# Fitting a helical minibinder to an acidic surface of dihydroneopterin aldolase

A surface that mixes carboxylates with nonpolar side chains poses a chemical dilemma. Covering the nonpolar groups is favorable, but it can also strip water from neighboring acids, which then need new partners. The site considered here, on 7,8-dihydroneopterin aldolase from an Alphaproteobacteria bacterium, presented this problem to a helical minibinder of 89 residues. All structures and effects on binding described below were computed predictions, and none was measured in a laboratory.

Target sequence: MAKSLPQTGRGQVLPTRSSRKIVVRNLVLPARVGVYRHEQSTPQQVRINLELAIKNPQGPLDDEINNVVSYEDTVLSVKEVLEQGHINLVETLAEMIVDLCFVDERVEGVRVGIEKLHAIPEAESVGVEIERFRSEH

Starting binder sequence: GKVSKEKVFEAIDKFSKLYIKFLVLRMLKKFLNEEAVKMIKKNGKALRVGRRAKRNWDKLSDEEAAELYKDIKEEEKMIKKIIKKFFGQ

Folding the sequences together gives this model.
């Protein structure tokens, strides 16, 4: 009943399975976000970046669109979240987007960046980036 | 019977708006109901199917369209009840 030694060791072992990401880069949308009074009355331009880490399919894709997570669906859902009303913190918006993405069980990880484009004149943008993994809860 | 494209698209759009409203309300209210978690998974799948059907409408048979319409309308009714029950809306 002895256990063998852990598998080989100290060398970097590359993952034995591939991974895929769905990417949405530099999606600019008007959003009602922010805690300042001028932010609560007028939408501001935000830039959203998404990366969805997708579990590998159980079989070949067979060039079938139904076998992949849709970035079009993701963008549509993000737009609909922004239509729901004012959100005080960009961190809250980022967490809503993470939560939304994890509804699809094929999504194993989500990285979301949200940047206000005009909030600080001296900066090109300011914002937050979060990353969450399904298995960490 | 044959269900029109406009009726199916309208149903999917209404369902999408209700589903996203539910997700936002759940997040903002910190709602942790076990029944709601099951709904999120089921409704999320239904929305993905509906959106895909919109993009590929020309590939749906009349029978597939009618079944989709029925399924979406059932999901719409259920999520309306949940929103009203738990958030009073």
């Amino acid at each position: 009943m002895a256990k063998s030694l852990p598998q080989t060791g100290r060398g970097q072992v590359l993952p034995t399975r591939s991974s895929r990401k769905i990417v949405v880069r530099n999606l600019v949308l008007p959003a009602r976000v922010g805690v300042y009074r001028h932010e609560q009355s007028t939408p501001q331009q935000v830039r959203i970046n998404l990366e969805l880490a997708i579990k590998n399919p159980q079989g070949p894709l067979d060039d079938e669109i139904n076998n992949v997570v849709s970035y079009e669906d993701t963008v549509l859902s993000v737009k609909e979240v922004l239509e729901q009303g004012h959100i005080n913190l960009v961190e809250t918006l980022a967490e809503m987007i993470v939560d939304l993405c994890f509804v699809d069980e094929r999504v194993e990880g989500v990285r979301v960046g949200i940047e206000k484009l005009h909030a600080i004149p001296e900066a090109e943008s300011v914002g937050v980036e979060i990353e969450r993994f399904r298995s960490e809860h | 019977g044959k269900v029109s494209k406009e009726k199916v698209f309208e149903a999917i759009d209404k369902f999408s708006k209700l589903y996203i409203k539910f997700l936002v309300l759940r997040m903002l209210k910190k709602f942790l109901n076990e029944e709601a978690v099951k709904m999120i998974k089921k409704n999320g799948k239904a929305l993905r199917v509906g959106r895909r059907a919109k993009r590929n409408w020309d590939k749906l048979s009349d029978e597939e369209a009618a079944e989709l319409y029925k399924d979406i309308k059932e999901e719409e009714k259920m999520i309306k009840k949940i929103i009203k029950k738990f958030f009073g809306q």

In the starting model, the binder's first helix laid Ile20, Leu23 and Val24 across a patch that included target Val81, Met96 and Leu100. Its second helix directed Arg48, Arg51 and Arg55 toward the target's acids. Each mutant was built on the running best, initially this design, and compared with it.

## The first helix and the facing arginines

When Val3Pro and Met27Ser were introduced, the complex was predicted to be tighter. Binder Met27, in the first helix, had rested against target Glu95 and Met96. Serine kept the contact with Met96 and formed a hydrogen bond to target Asp99, while binder Arg26 lost its salt bridge to that acid. Position 3, in a binder loop, made no lasting contact in either form. A small hydroxyl group may have suited this acidic margin, but neither mutation was tested alone. Both were carried forward.

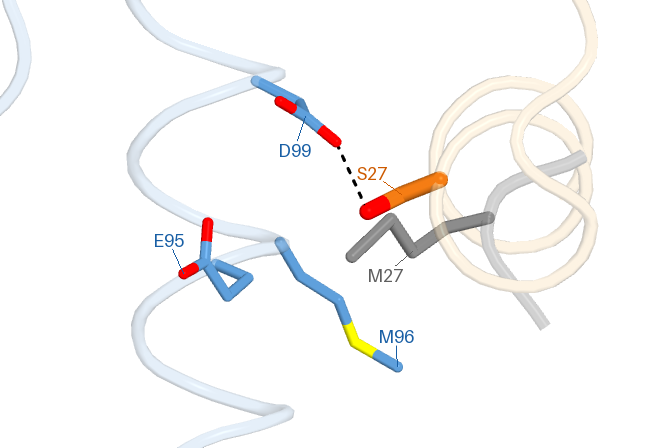
Met27Ser beside target Glu95, Met96 and Asp99, with the old side chain in gray, the new one in orange and target residues in blue. Dashes in these pictures mark polar contacts in a single prediction; a bond that most other predictions lack is treated as absent in the text.

The predicted effect of Ile20Val, Lys21Asp, Arg26Gly and Lys41Ile on binding was strongly negative, and the mutant was discarded. Binder Ile20 had lain against target Ser77, Glu80, Val81 and Gln84, and binder Lys41, in the second helix, had paired with target Glu105. The binder's Lys21 and Arg26 had only grazed the surface. The mutant could not be placed reliably, so its contacts were unknown. A smaller nonpolar side chain, a helix-weakening glycine and a more negative charge could all have contributed.

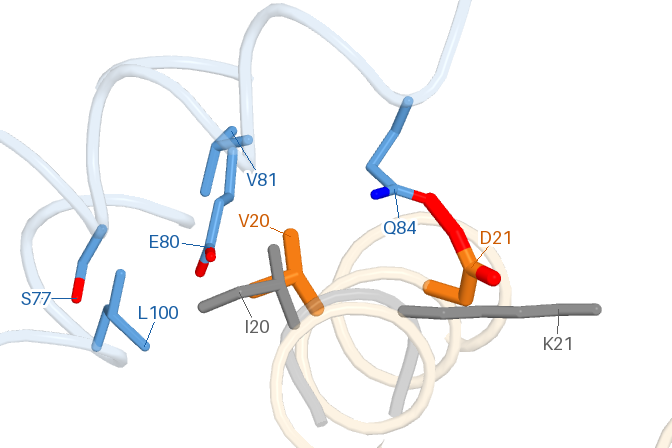
Ile20Val and Lys21Asp with target Ser77, Glu80, Val81, Gln84 and Leu100.

After Tyr19Phe and Arg51Tyr, the modelled interface was plausibly less stable, and the running best stood. Binder Arg51 had lain along target Asp73 and Leu76, donating hydrogen bonds to Ser77 and the backbone of Asp73. Tyrosine still touched Asp73 and bonded to Ser77, but lost the backbone bond and the Leu76 contact. In the first helix, binder Phe19 sat more firmly against target Val103 than tyrosine had. The losses at position 51 seemed the likelier cause, although the pairing left this open.

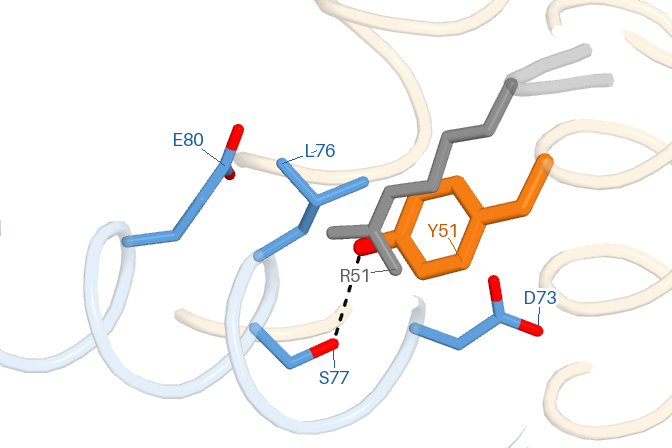
Arg51Tyr with target Asp73, Leu76, Ser77 and Glu80.

The mutant carrying Val24Trp and Lys41His was expected to bind far more weakly than the running best, and was rejected. Binder Val24 had fitted against target Val81 and Met96, while binder Lys41 had formed its salt bridge with target Glu105. No dependable arrangement of the new complex emerged. The indole may have been too large for the space that valine occupied, and histidine, shorter and mostly neutral, would have been a poor substitute in an ion pair.

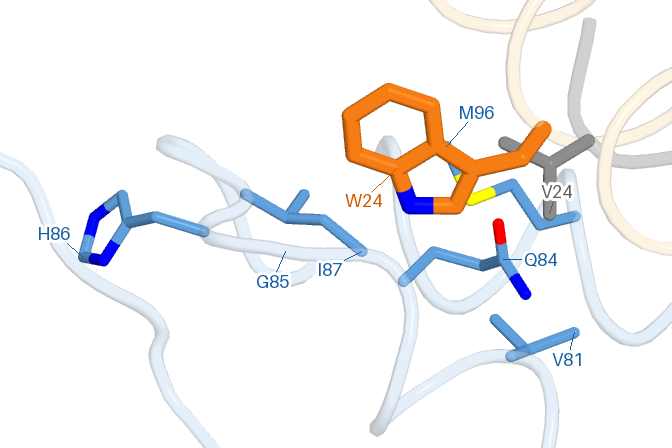
Val24Trp among target Val81, Gln84, Gly85, His86, Ile87 and Met96.

## The charged rim

Introducing Lys17Tyr and Arg55Tyr brought a decline in predicted binding, so neither was kept. At position 17 of the first helix, tyrosine preserved the backbone hydrogen bond to target Gln84 and added packing against it. Binder Arg55 had formed salt bridges with target Glu72 and Asp73, whereas its replacement found no stable partner. The added packing apparently did not repay the removal of positive charge.

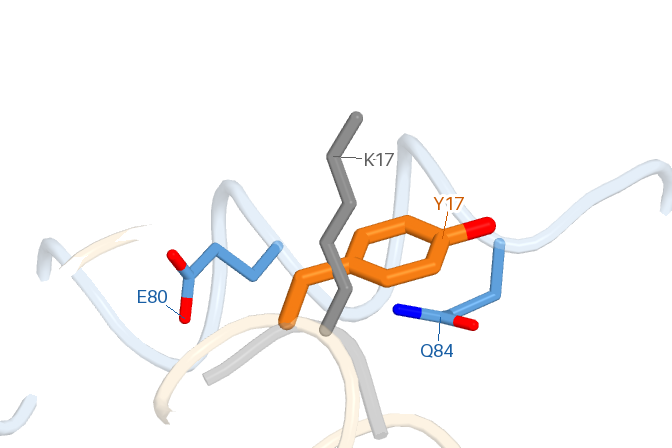
Lys17Tyr near target Glu80 and Gln84.

When Arg26Glu was introduced alone, the computed complex was weaker, and the mutation was dropped. Binder Arg26 had only brushed target Asp99 and Val103, and glutamate made no persistent contact. With so little direct interaction lost, repulsion between the new carboxylate and the target's acids, Asp99 in particular, was a reasonable inference.

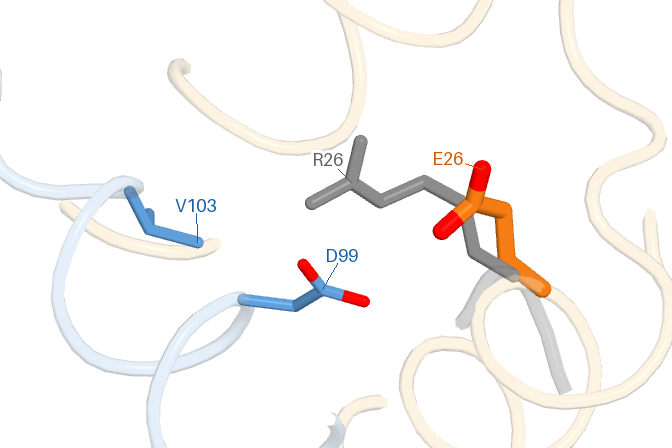
Arg26Glu near target Asp99 and Val103.

The computed effect of Lys21Gln and Arg55Met on binding was negative, leaving the running best unchanged. Binder position 21 skimmed target Gln84 with either side chain. Methionine at position 55 made only a glancing contact with target Glu72, in place of arginine's salt bridges to Glu72 and Asp73. Like the earlier tyrosine, it suggested that this position needed charge, though neither replacement was examined in isolation.

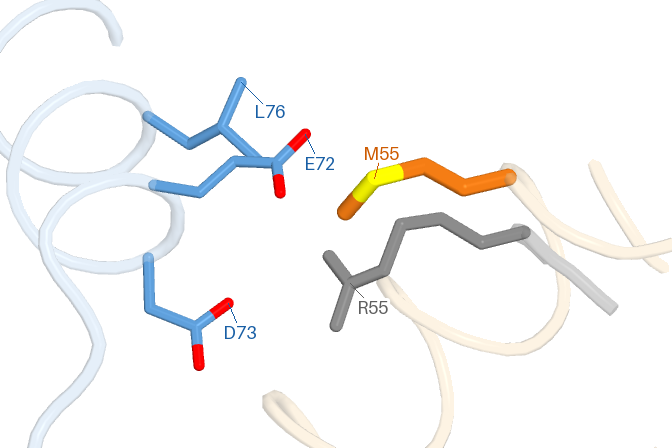
Arg55Met with target Glu72, Asp73 and Leu76.

The predicted interface after Lys17Ile was plausibly less stable, and lysine was retained. The backbone hydrogen bond from binder position 17 to target Gln84 gave way to a marginal contact. A β-branched residue may have shifted the helix locally. Isoleucine also removed a positive charge near target Glu80, as tyrosine had done at this position.

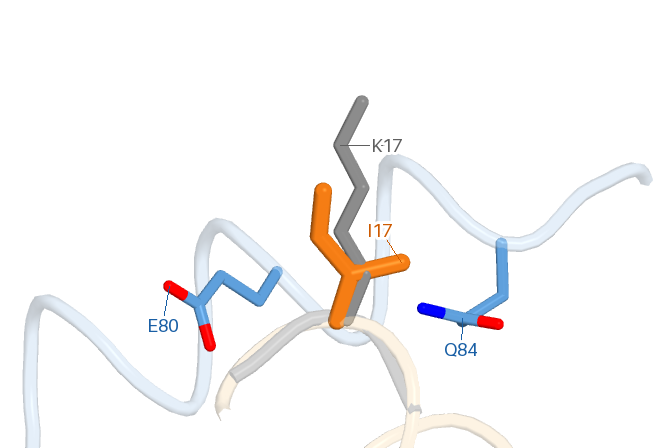
Lys17Ile near target Glu80 and Gln84.

## The nonpolar patch and its margins

Compared with the running best, the Ile20His and Lys21Ile mutant was expected to bind more weakly, and it was set aside. Binder His20 formed a hydrogen bond to target Ser77 and stayed against Glu80 and Gln84, but lacked isoleucine's contact with Val81. Binder Ser16 also lost its hydrogen bond to target Glu80, while position 21 remained at the fringe of Gln84. The new polar interaction probably did not compensate for poorer nonpolar packing.

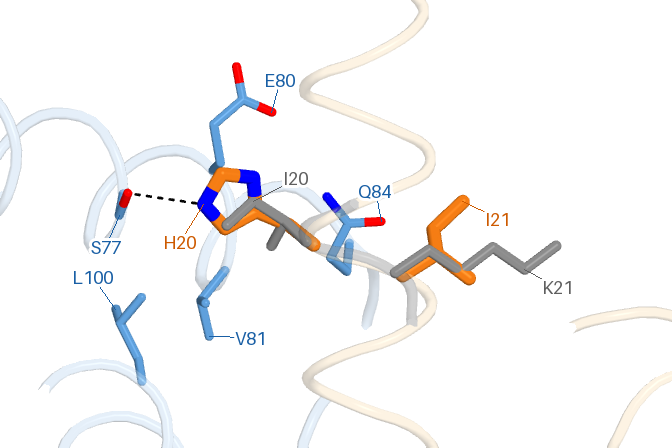
Ile20His and Lys21Ile with target Ser77, Glu80, Val81, Gln84 and Leu100.

Introducing Leu23Phe and Lys42Arg gave an improvement in predicted binding. In the running best, binder Leu23 had leaned on target Val103, whereas phenylalanine spread over Met96, Asp99 and Leu100. Binder Ile20 now reached target Leu100 as well, although binder Ser27 lost its hydrogen bond to Asp99. Position 42, in the second helix, had no regular partner before or after. Broader coverage of the patch by the aromatic ring was the more likely explanation, but it was not isolated, and both mutations were carried forward.

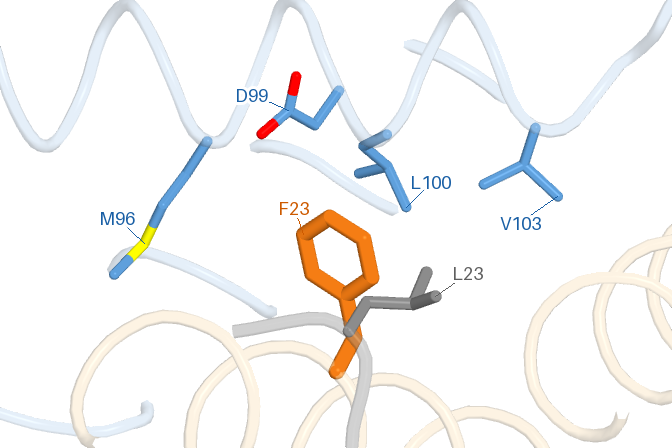
Leu23Phe with target Met96, Asp99, Leu100 and Val103.

When Tyr19Phe, Leu32Lys, Asn56Gln and Glu76Ser were introduced together, the modelled complex was tighter, and all were kept. Binder position 19 stayed in faint contact with target Leu100 and Val103, and Gln56, in the second helix, just reached target Ile65 and Asn66. Binder positions 32, in a loop, and 76, in the third helix, engaged nothing consistently. These contacts did not explain the gain. The binder's more positive net charge may have helped against an acidic surface.

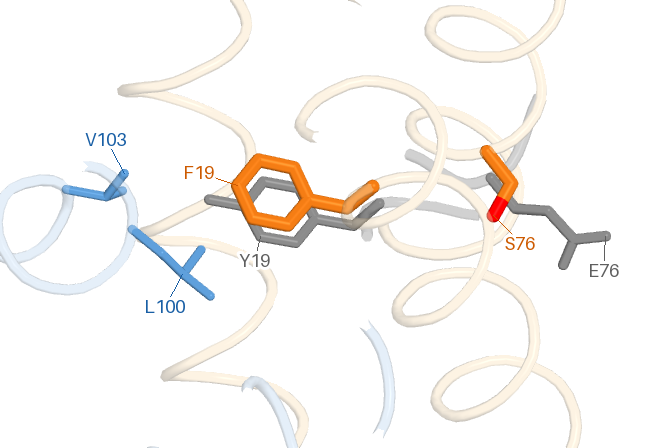
Tyr19Phe and Glu76Ser, shown with target Leu100 and Val103.

The predicted effect of Arg26Ala on binding was positive, and this mutant became the running best. By this stage binder Arg26 had no sustained contact with the target, and alanine made none either, so the contacts offered no explanation. Alanine favors helical structure and may have steadied the first helix without adding the negative charge that glutamate had brought. The earlier Arg26Glu result therefore did not imply a need for arginine.

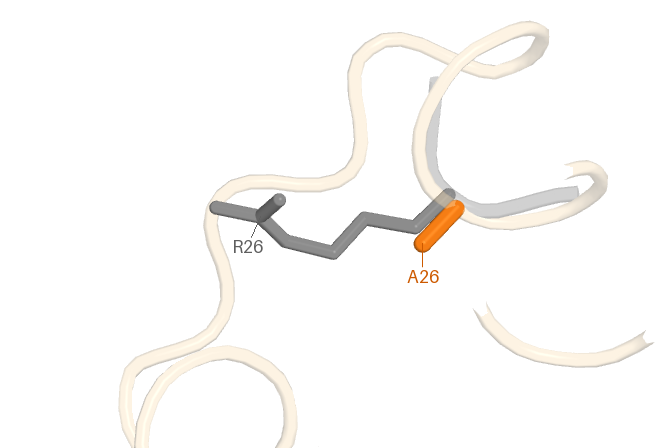
Arg26Ala, with no target residue near enough to be drawn.

## The polar face of the second helix

After Lys41Glu and Arg48Val, the computed interface was plausibly less stable, and the pair was rejected. Binder Lys41 no longer had a steady partner in the running best, and glutamate gained none. Binder Arg48 had formed a salt bridge with target Asp104, despite lying near the like charge of target Arg106. Valine still touched Asp104 but could not pair with its charge, and binder Ile40 lost contact with target Val103. Any relief of repulsion seemed to be outweighed by these losses or by the added acid.

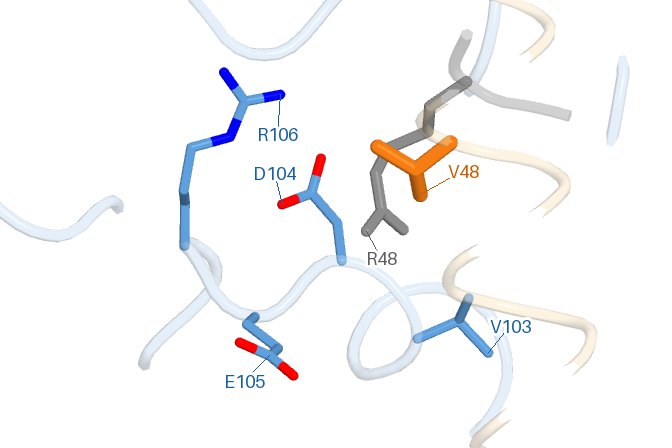
Arg48Val with target Val103, Asp104, Glu105 and Arg106.

The Arg51Gln mutant was expected to bind more weakly than the running best, so arginine stayed. Binder Arg51 had been packed against target Asp73 and Leu76, hydrogen bonded to Ser77 and the Asp73 backbone, and paired with Glu80. Glutamine retained only the packing against Asp73. This single mutation isolated the position, and suggested that arginine's reach, charge and hydrogen bond donors formed a combination that neither glutamine nor tyrosine could supply.

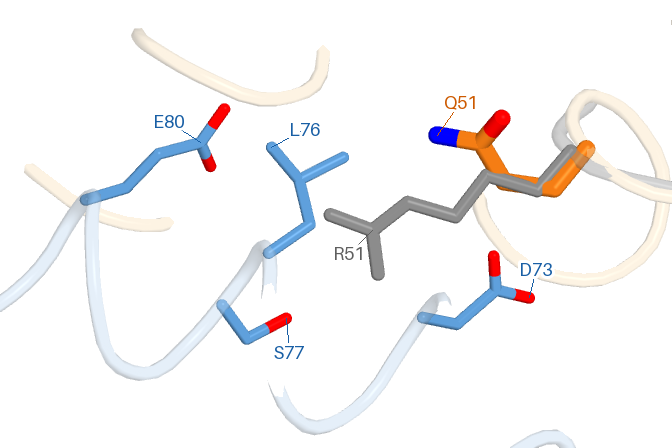
Arg51Gln with target Asp73, Leu76, Ser77 and Glu80.

Introducing Phe19Lys, Leu28Phe, Arg48Glu and Arg52Leu produced a steep decline in predicted binding, and none was retained. In the running best, binder Phe19 had lightly touched target Leu100, while binder Leu28, Arg48 and Arg52 had met target Met96, Asp104 and Asn66, respectively. The mutant's placement was too uncertain for contacts to be assigned. A carboxylate facing Asp104 and a lysine beside the nonpolar patch were both plausible liabilities, but their effects could not be separated from the others.

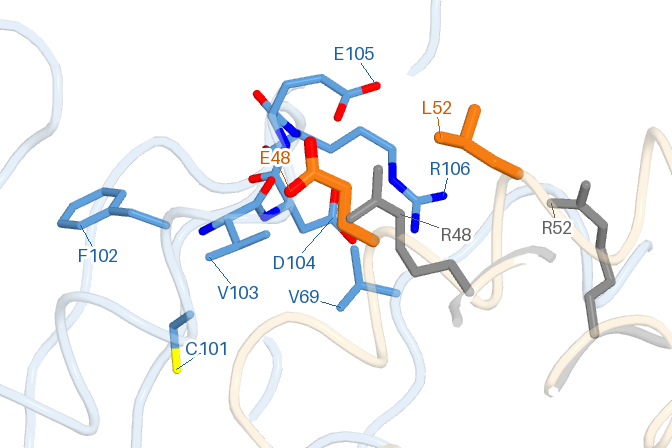
Arg48Glu and Arg52Leu, with the mutant laid onto the earlier design's pose, alongside target Val69 and the stretch from Cys101 to Arg106.

When Ser27Tyr and Arg51Thr were introduced, the complex was predicted to be weaker, and the running best was kept. Binder Tyr27 extended serine's contact with target Met96 to Glu95 and Asp99. Binder Thr51 touched and hydrogen bonded to target Asp73, but no longer reached Leu76, Ser77 or Glu80. Binder Ser16 also lost its bond to Glu80. In line with the other replacements of Arg51, the loss of its network probably outweighed any benefit from the larger residue at position 27.

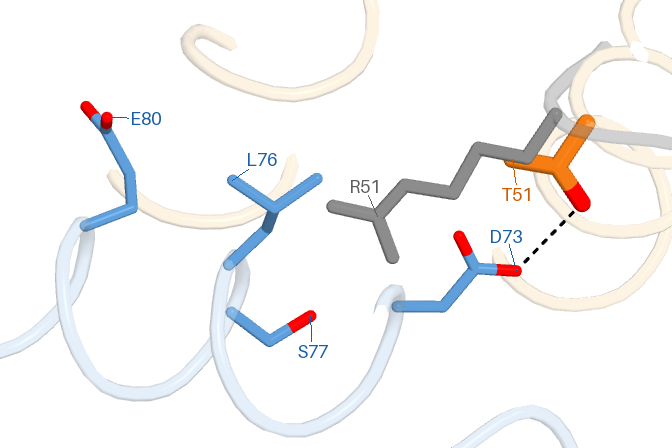
Arg51Thr with target Asp73, Leu76, Ser77 and Glu80.

## The interface as a whole

The best design overall was the one obtained with Arg26Ala. It also carried Val3Pro, Tyr19Phe, Leu23Phe, Met27Ser, Leu32Lys, Lys42Arg, Asn56Gln and Glu76Ser. It was predicted to bind far better than the starting design, and its interface was modelled with confidence.

Final binder sequence: GKPSKEKVFEAIDKFSKLFIKFFVLASLKKFKNEEAVKMIKRNGKALRVGRRAKRQWDKLSDEEAAELYKDIKEESKMIKKIIKKFFGQ

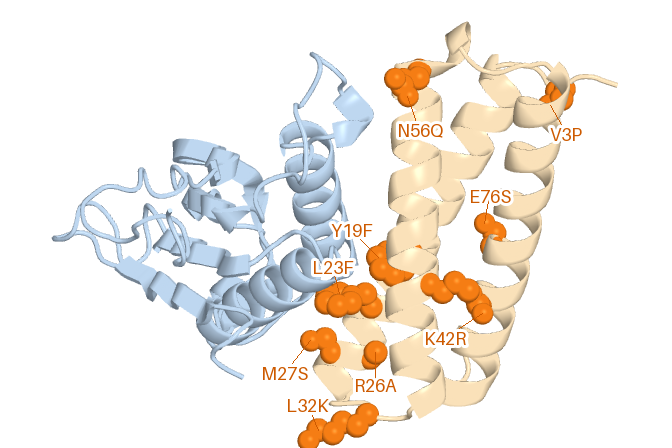
The whole final complex, with the target in pale blue, the binder in pale orange and the side chains that differ from the start as orange spheres.

On the binder's first helix, the predictions favored a nonpolar face over target Val81, Met96 and Leu100. This comprised an aliphatic Ile20, an aromatic Phe23 and a compact Val24, with Ser27 and Leu28 against Met96. At its edge, binder Ser16 donated a hydrogen bond to target Glu80, lysine was preferred at position 17, and alanine fared better than arginine or glutamate at position 26.

On the second helix, they favored long, positively charged side chains. The clearest case was binder Arg51, which spanned target Asp73, Leu76, Ser77 and Glu80. Binder Arg48, Arg55 and Lys59 paired with target Asp104, Asp73 and Glu64, respectively. Binder Ile40 covered target Val103, and binder Arg52 and Gln56 met target Asn66.

The predictions argued against adding acids near this surface and against shortening or neutralizing the arginines that formed salt bridges. With less certainty, because those mutations came in combinations, they also disfavored a smaller or polar residue at binder position 20 and a bulky one at position 24.